# Side-chain swaps in a nanobody against a nucleotidyltransferase domain protein

The target is a polymerase beta nucleotidyltransferase domain-containing protein from Pseudomonadota.

Target sequence: MSEQQLALIHNILATWLPAHEVRLFGSRARGTSKPYSDLDLVIMGETPTTLTTMGQLHEAFANSDLPWRVDLVDWASTSPDFRAHIANHSVQLPTPKTL

Starting nanobody binder, numbered sequentially along the chain: QVQLVESGGGLVQAGGSLRLSCAASGRTDILYEMGWFRQAPGKERESVAAINLSDGSTHYADSVKGRFTISRDNSKNTVYLQMNSLKPEDTAVYYCAALGQSLYGGGPIRLYWGQGTQVTVSS

Every structure and outcome here is a computed prediction, not a laboratory measurement.

1. The first variant swaps binder Asp29 to Phe in CDR1, and Pro108 to Thr and Ile109 to Leu in CDR3. Asp29 has no stable contact, Pro108 rests against target Val73 and Phe82, and Ile109 meets target Ser77. Predicted affinity is about unchanged, so the starting sequence remains the working design. Thr108 keeps proline's partners, Leu109 adds target Asp74, and Phe29 stays unengaged, leaving a very similar interface.

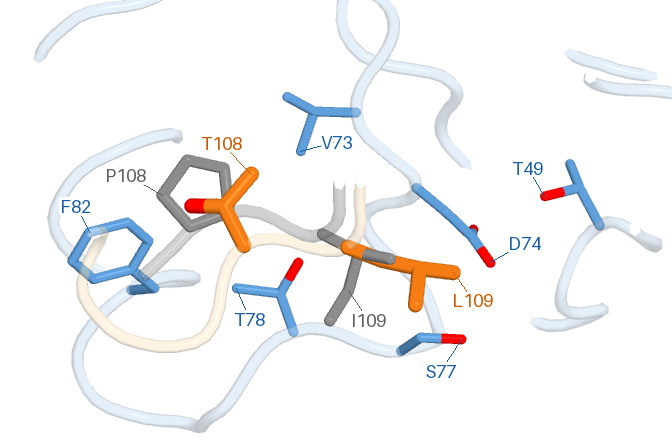
Ile109 to Leu and Pro108 to Thr (old side chains gray, new orange) beside target Val73, Asp74, Ser77 and Phe82 (blue). Dashes in these pictures mark polar contacts in a single prediction; the text counts only contacts that most of the models share.

2. Gly35 to Met adds a long side chain at a CDR1 position that grazes target Leu51. The swap greatly loosens the predicted grip and is dropped. No reliable binding arrangement emerges, perhaps because methionine fills space that target Leu51 needs.

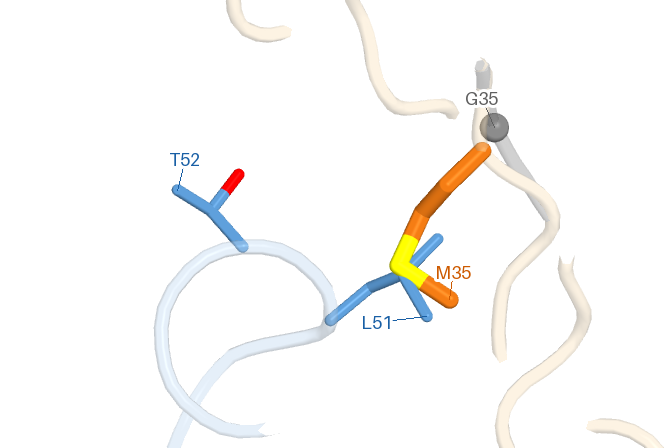
Gly35 to Met, overlaid on the earlier pose, with target Leu51 and Thr52.

3. Leu99 to Trp enlarges a CDR3 residue lying against target Thr50, Leu51 and Met54. With it, the binder is predicted to bind less tightly, and leucine stays. The complex cannot be modelled with confidence; the rigid indole may fit this patch poorly.

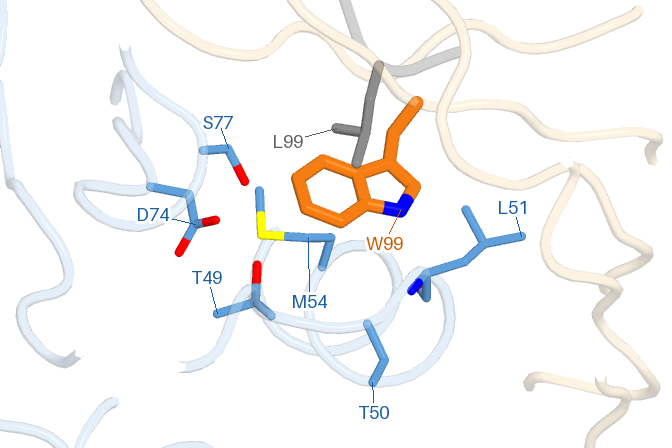
Leu99 to Trp near target Thr50, Leu51 and Met54.

4. Gly106 to Phe places a ring where CDR3 brushes target Ser79 and Phe82. The prediction classes this variant as roughly affinity-neutral, and it is not kept. Phe106 leans on target Asp81, a charged partner that probably offers little to a hydrophobic ring.

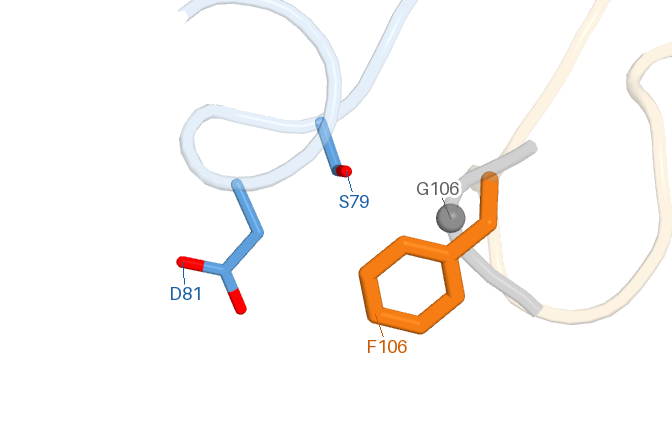
Gly106 to Phe with target Ser79 and Asp81.

5. Gly35 to Leu, Leu99 to Ile and Gly106 to Ile alter two binder residues beside target Leu51 and one skimming target Ser79 and Phe82. The result is a far looser predicted binder than the working design and is discarded. It finds no dependable placement. Crowding at position 35 would echo variant 2, though the swaps are not separated.

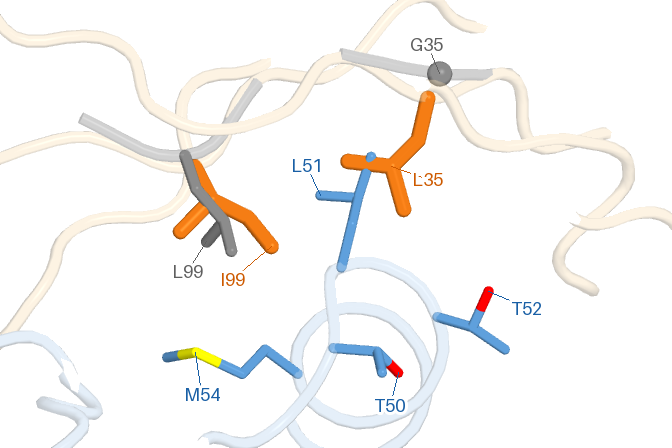
Leu99 to Ile and Gly35 to Leu, overlaid on the earlier pose, with target Leu51 and Met54.

6. Asp29 to Phe is paired with Pro108 to Ala, changing the unengaged CDR1 residue and the proline against target Val73 and Phe82. Predicted affinity improves, and both swaps enter the working design. Ala108 keeps only target Val73, Phe29 finds no partner, and binder Ser47 loses its packing against target Thr52. The contacts do not explain the gain, although removing proline may let CDR3 settle differently.

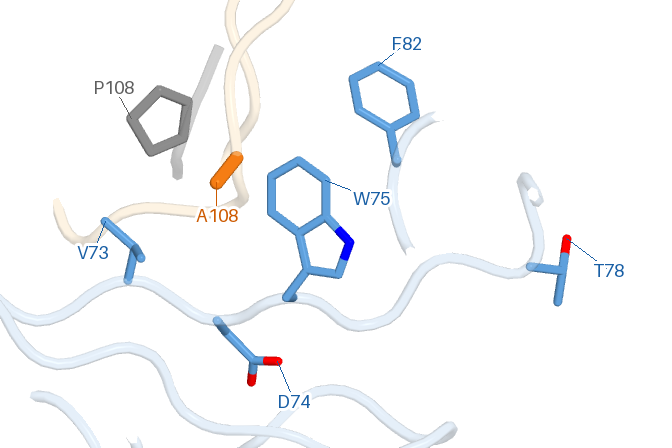
Pro108 to Ala near target Val73, Trp75 and Phe82.

7. Ile30 to Gly in CDR1 joins Gly105 to Tyr and Ile109 to Leu in CDR3. Of the old residues, only Ile109 has a steady contact, a backbone-to-backbone hydrogen bond with target Asp74. Grafting in these swaps improves the modelled grip, and all are kept. Tyr105 lies against target Phe25 and Val73, Leu109 retains the bond while reaching target Pro48 and Ser77, and Gly30 stays free. Binder Tyr32 also meets target Pro48, and the Gly107 backbone bonds to target Ser77. Added nonpolar burial plausibly helps, but no single swap can be credited.

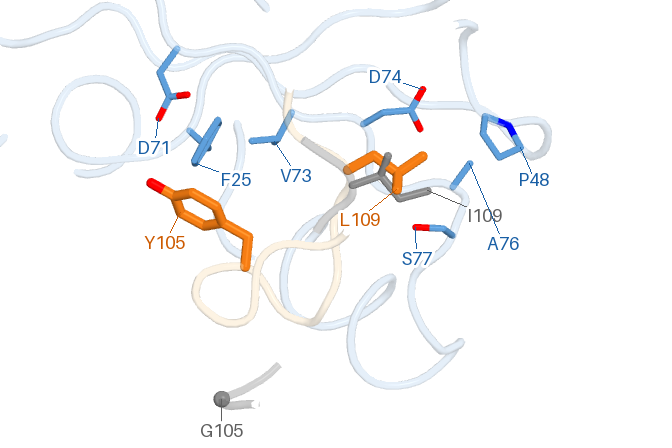
Ile109 to Leu and Gly105 to Tyr with target Phe25, Pro48, Val73 and Asp74.

8. Glu33 to Ile accompanies Gly106 to Ser. In CDR1, Glu33 touches target Leu51 and hydrogen-bonds to its backbone, while Gly106 skims target Thr78 and Phe82. With these swaps, the binder is expected to bind far less tightly, and neither is kept. Its placement is uncertain. Isoleucine cannot make glutamate's hydrogen bond, but the serine may also be responsible.

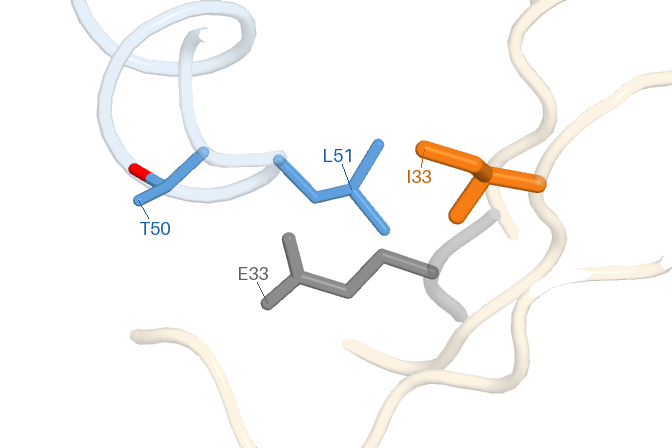
Glu33 to Ile beside target Thr50 and Leu51.

9. Glu33 to Val and Gly35 to Leu change two CDR1 neighbors of target Leu51. The variant is computed to be strongly affinity-reducing and is set aside. No convincing complex forms, possibly because a lost hydrogen bond compounds crowding at position 35.

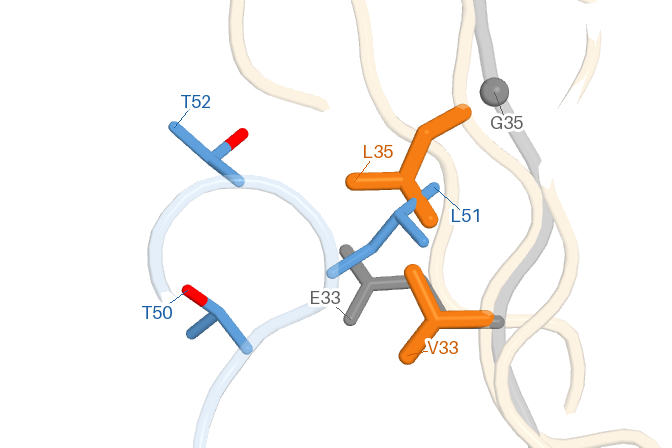
Glu33 to Val and Gly35 to Leu, overlaid on the earlier pose, with target Thr50, Leu51 and Thr52.

10. Tyr32 to Arg replaces the CDR1 ring against target Pro48, and Ala108 to Pro replaces a residue now touching target Val73 and Trp75. The result is a looser predicted binder, so the working design stands. Arg32 only grazes target Ser77, while Pro108 meets target Val73 and Phe82. Despite gains elsewhere in CDR3, binder Tyr105 loses both partners and Gly107 its hydrogen bond, suggesting an unfavorable loop shift.

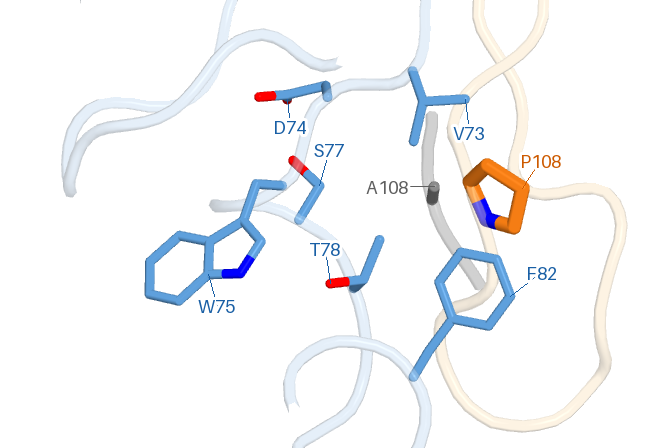
Ala108 to Pro near target Val73, Trp75 and Phe82.

11. Tyr105 to Leu changes only the CDR3 residue against target Phe25 and Val73. Predicted affinity improves, and leucine is carried forward. Leu105 retains just target Phe25, while binder Leu109 gains packing against target Asp74 and a backbone hydrogen bond to target Ser77. The smaller hydrophobic side chain may let the loop seat more closely.

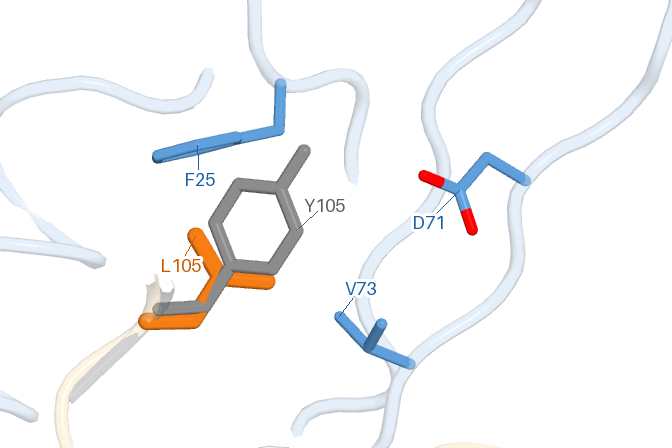
Tyr105 to Leu with target Phe25, Asp71 and Val73.

12. Gly106 to Ser, now alone, alters a residue lightly touching target Thr78, Ser79 and Phe82. The swap sharply loosens the computed grip and is rejected. Ser106 brushes target Phe82, and binder Gln101 loses its hydrogen bond and packing with target Ser77. The loop may now depend on glycine's flexibility, although the starting design tolerates phenylalanine here.

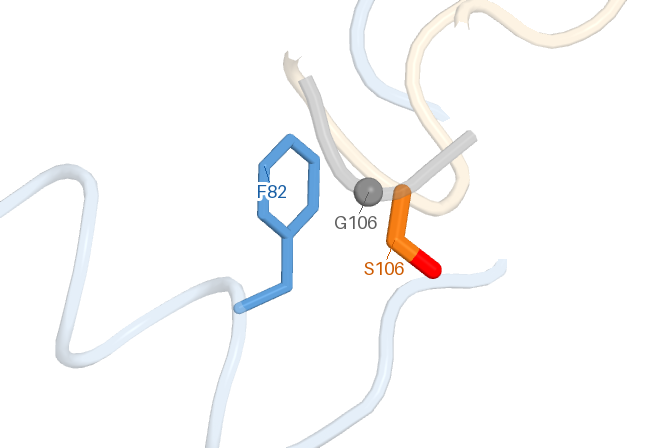
Gly106 to Ser beside target Phe82.

13. Ala97 to Asp and Leu109 to His make CDR3 more polar. Ala97 touches target Leu51, while Leu109 engages target Pro48, Asp74 and Ser77. With both swaps, the binder is predicted to bind much less tightly, and neither stays. No trustworthy pose results. Burying a charge against target Leu51 is probably costly, though histidine may contribute.

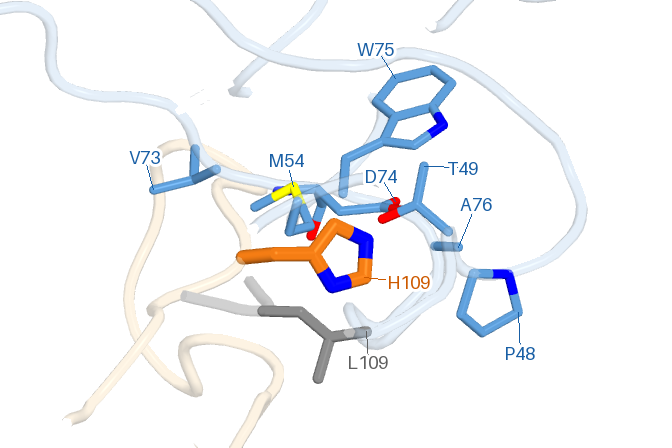
Leu109 to His, overlaid on the earlier pose, with target Pro48, Met54 and Asp74.

14. Ala97 to Ile, Gln101 to His and Gly106 to Phe all fall in CDR3. Ala97 meets target Leu51, Gln101 bonds to the backbone of target Ser77, and Gly106 skims the surface around target Phe82. The variant is classed as strongly affinity-reducing in the prediction and is dropped. Ile97 keeps its partner and Phe106 reaches target Phe82 and His85, but His101 disengages. Binder Phe37, Ser47 and Leu105 also lose contacts, suggesting that added bulk displaces the wider interface.

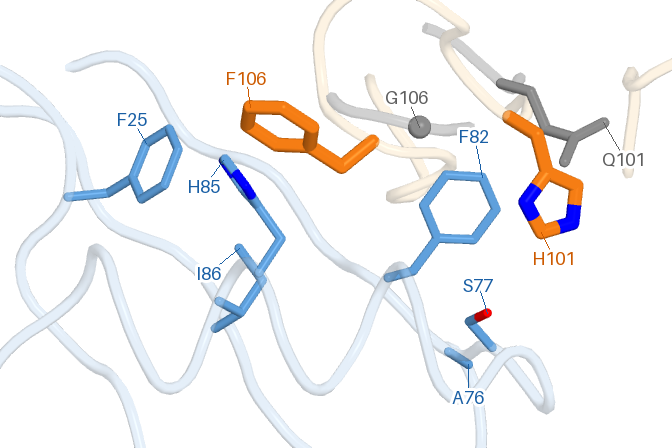
Gly106 to Phe and Gln101 to His with target Ser77, Phe82 and His85.

15. Ala108 to Pro and Leu109 to Ile restore starting residues where alanine touches target Val73 and leucine spans target Pro48, Asp74 and Ser77. The modelled binder is looser than the working design, which is retained. Pro108 adds target Phe82, but Ile109 holds only target Asp74, and binder Tyr32, Gln101 and Leu105 lose packing. As in variant 10, proline coincides with lost contact to target Phe25, perhaps by reshaping the loop.

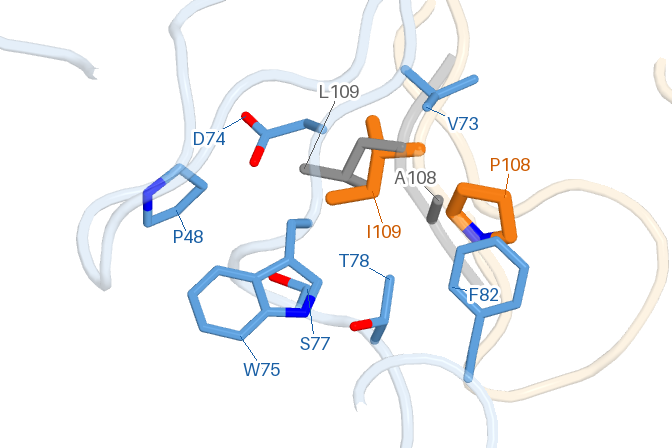
Leu109 to Ile and Ala108 to Pro with target Pro48, Val73, Asp74 and Phe82.

16. Ala97 to Met and Leu105 to Lys lengthen the side chains against target Leu51 and Phe25, respectively. Predicted affinity falls steeply, and both are discarded. Met97 keeps its partner, while Lys105 trades target Phe25 for Val73, Phe82 and salt bridges with Asp40 and Asp71. Binder Phe37 shifts from target Leu51 to Thr52, and binder Tyr32 and Gln101 lose contacts. The salt bridges may not repay crowding at position 97 or the cost of stripping water from lysine.

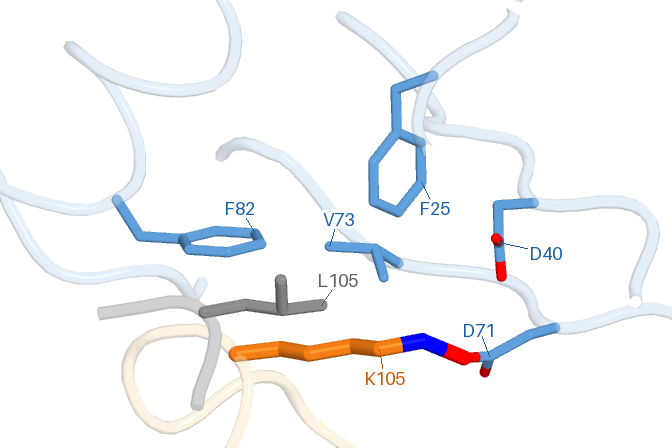
Leu105 to Lys with target Phe25, Asp40 and Asp71.

17. Glu33 to Tyr, Gly107 to Ile and Leu109 to Gly replace residues hydrogen-bonded to target Leu51, Ser77 and Asp74, respectively. Grafting them in greatly weakens the predicted grip, so none is kept. Tyr33 touches target Thr50 and Leu51 without the old bond, Ile107 meets target Val73 and Phe82, and Gly109 makes only glancing contact. The new contacts apparently cannot replace the lost bonds and leucine's packing.

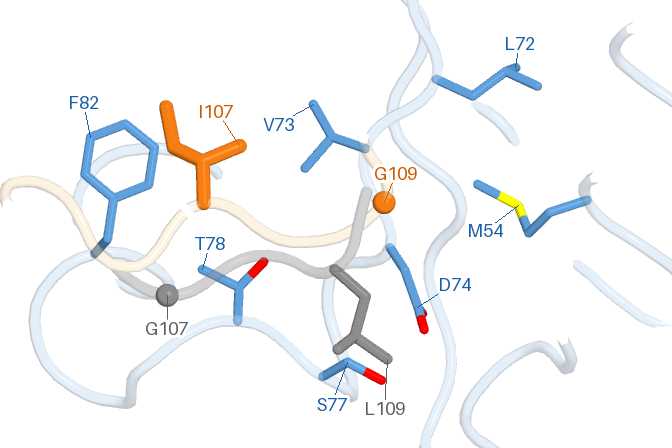
Leu109 to Gly and Gly107 to Ile with target Val73, Asp74, Ser77 and Phe82.

18. His59 to Gln in CDR2 joins Leu99 to Tyr and Arg110 to Ile in CDR3. His59 grazes target Thr52, Leu99 covers target Thr50, Leu51 and Met54, and Arg110 touches target Val73 and forms a salt bridge with target Asp71. With these swaps, the binder is expected to bind less tightly, and they are dropped. Gln59 changes little, and Tyr99 adds target Thr49 and a hydrogen bond to target Asp74. However, Ile110 disengages and binder Ala97 leaves target Leu51. The lost salt bridge is a plausible cause, though it is not tested alone.

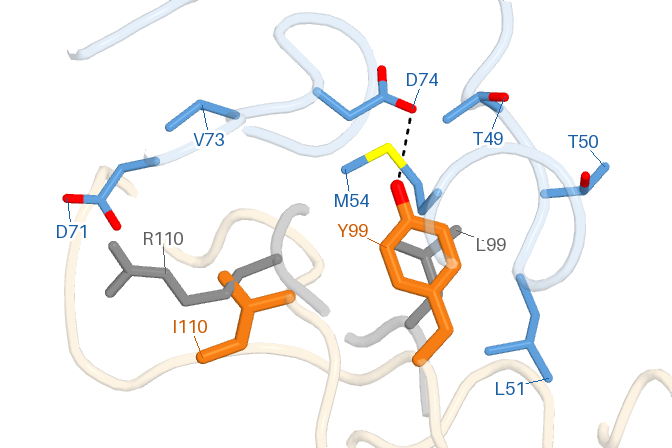
Leu99 to Tyr and Arg110 to Ile with target Leu51, Met54, Asp71 and Asp74.

The best design is variant 11, predicted to bind far better than the start. It carries Asp29 to Phe, Ile30 to Gly, Gly105 to Leu, Pro108 to Ala and Ile109 to Leu.

Final sequence: QVQLVESGGGLVQAGGSLRLSCAASGRTFGLYEMGWFRQAPGKERESVAAINLSDGSTHYADSVKGRFTISRDNSKNTVYLQMNSLKPEDTAVYYCAALGQSLYLGGALRLYWGQGTQVTVSS

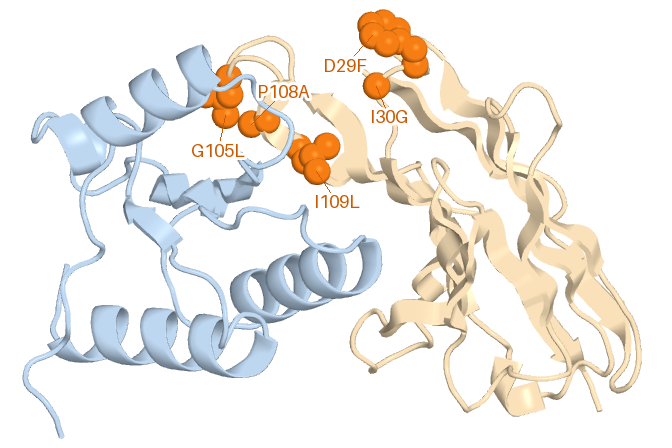
The final complex, with the target pale blue, the binder pale orange and side chains that differ from the start as orange spheres.

The predictions favor a binder that holds two neighboring surfaces. On the helical one, binder Glu33, Phe37, Ala97 and Leu99 surround target Leu51, combining a hydrogen bond to its backbone with close nonpolar packing. Binder Leu111 and Trp113 meet target His58, while framework Glu44, Arg45 and Ser47 make polar links to target Asn63, Glu59 and Thr52.

Along the target's strand and nearby loops, the predictions favor leucine at binder position 105 against target Phe25, alanine at 108 against target Val73, and leucine at 109 with its backbone bonded to target Asp74. Binder Tyr32 supplies a ring for target Pro48, Gln101 a hydrogen bond for target Ser77, and Arg110 a positive charge for target Asp71.

They disfavor bulk at binder position 35, tryptophan at 99 and, in the final loop, serine in place of Gly106. Replacing Glu33 or Arg110, enlarging Ala97 and restoring Pro108 also accompany weaker predicted binding, though each is seen only alongside other swaps.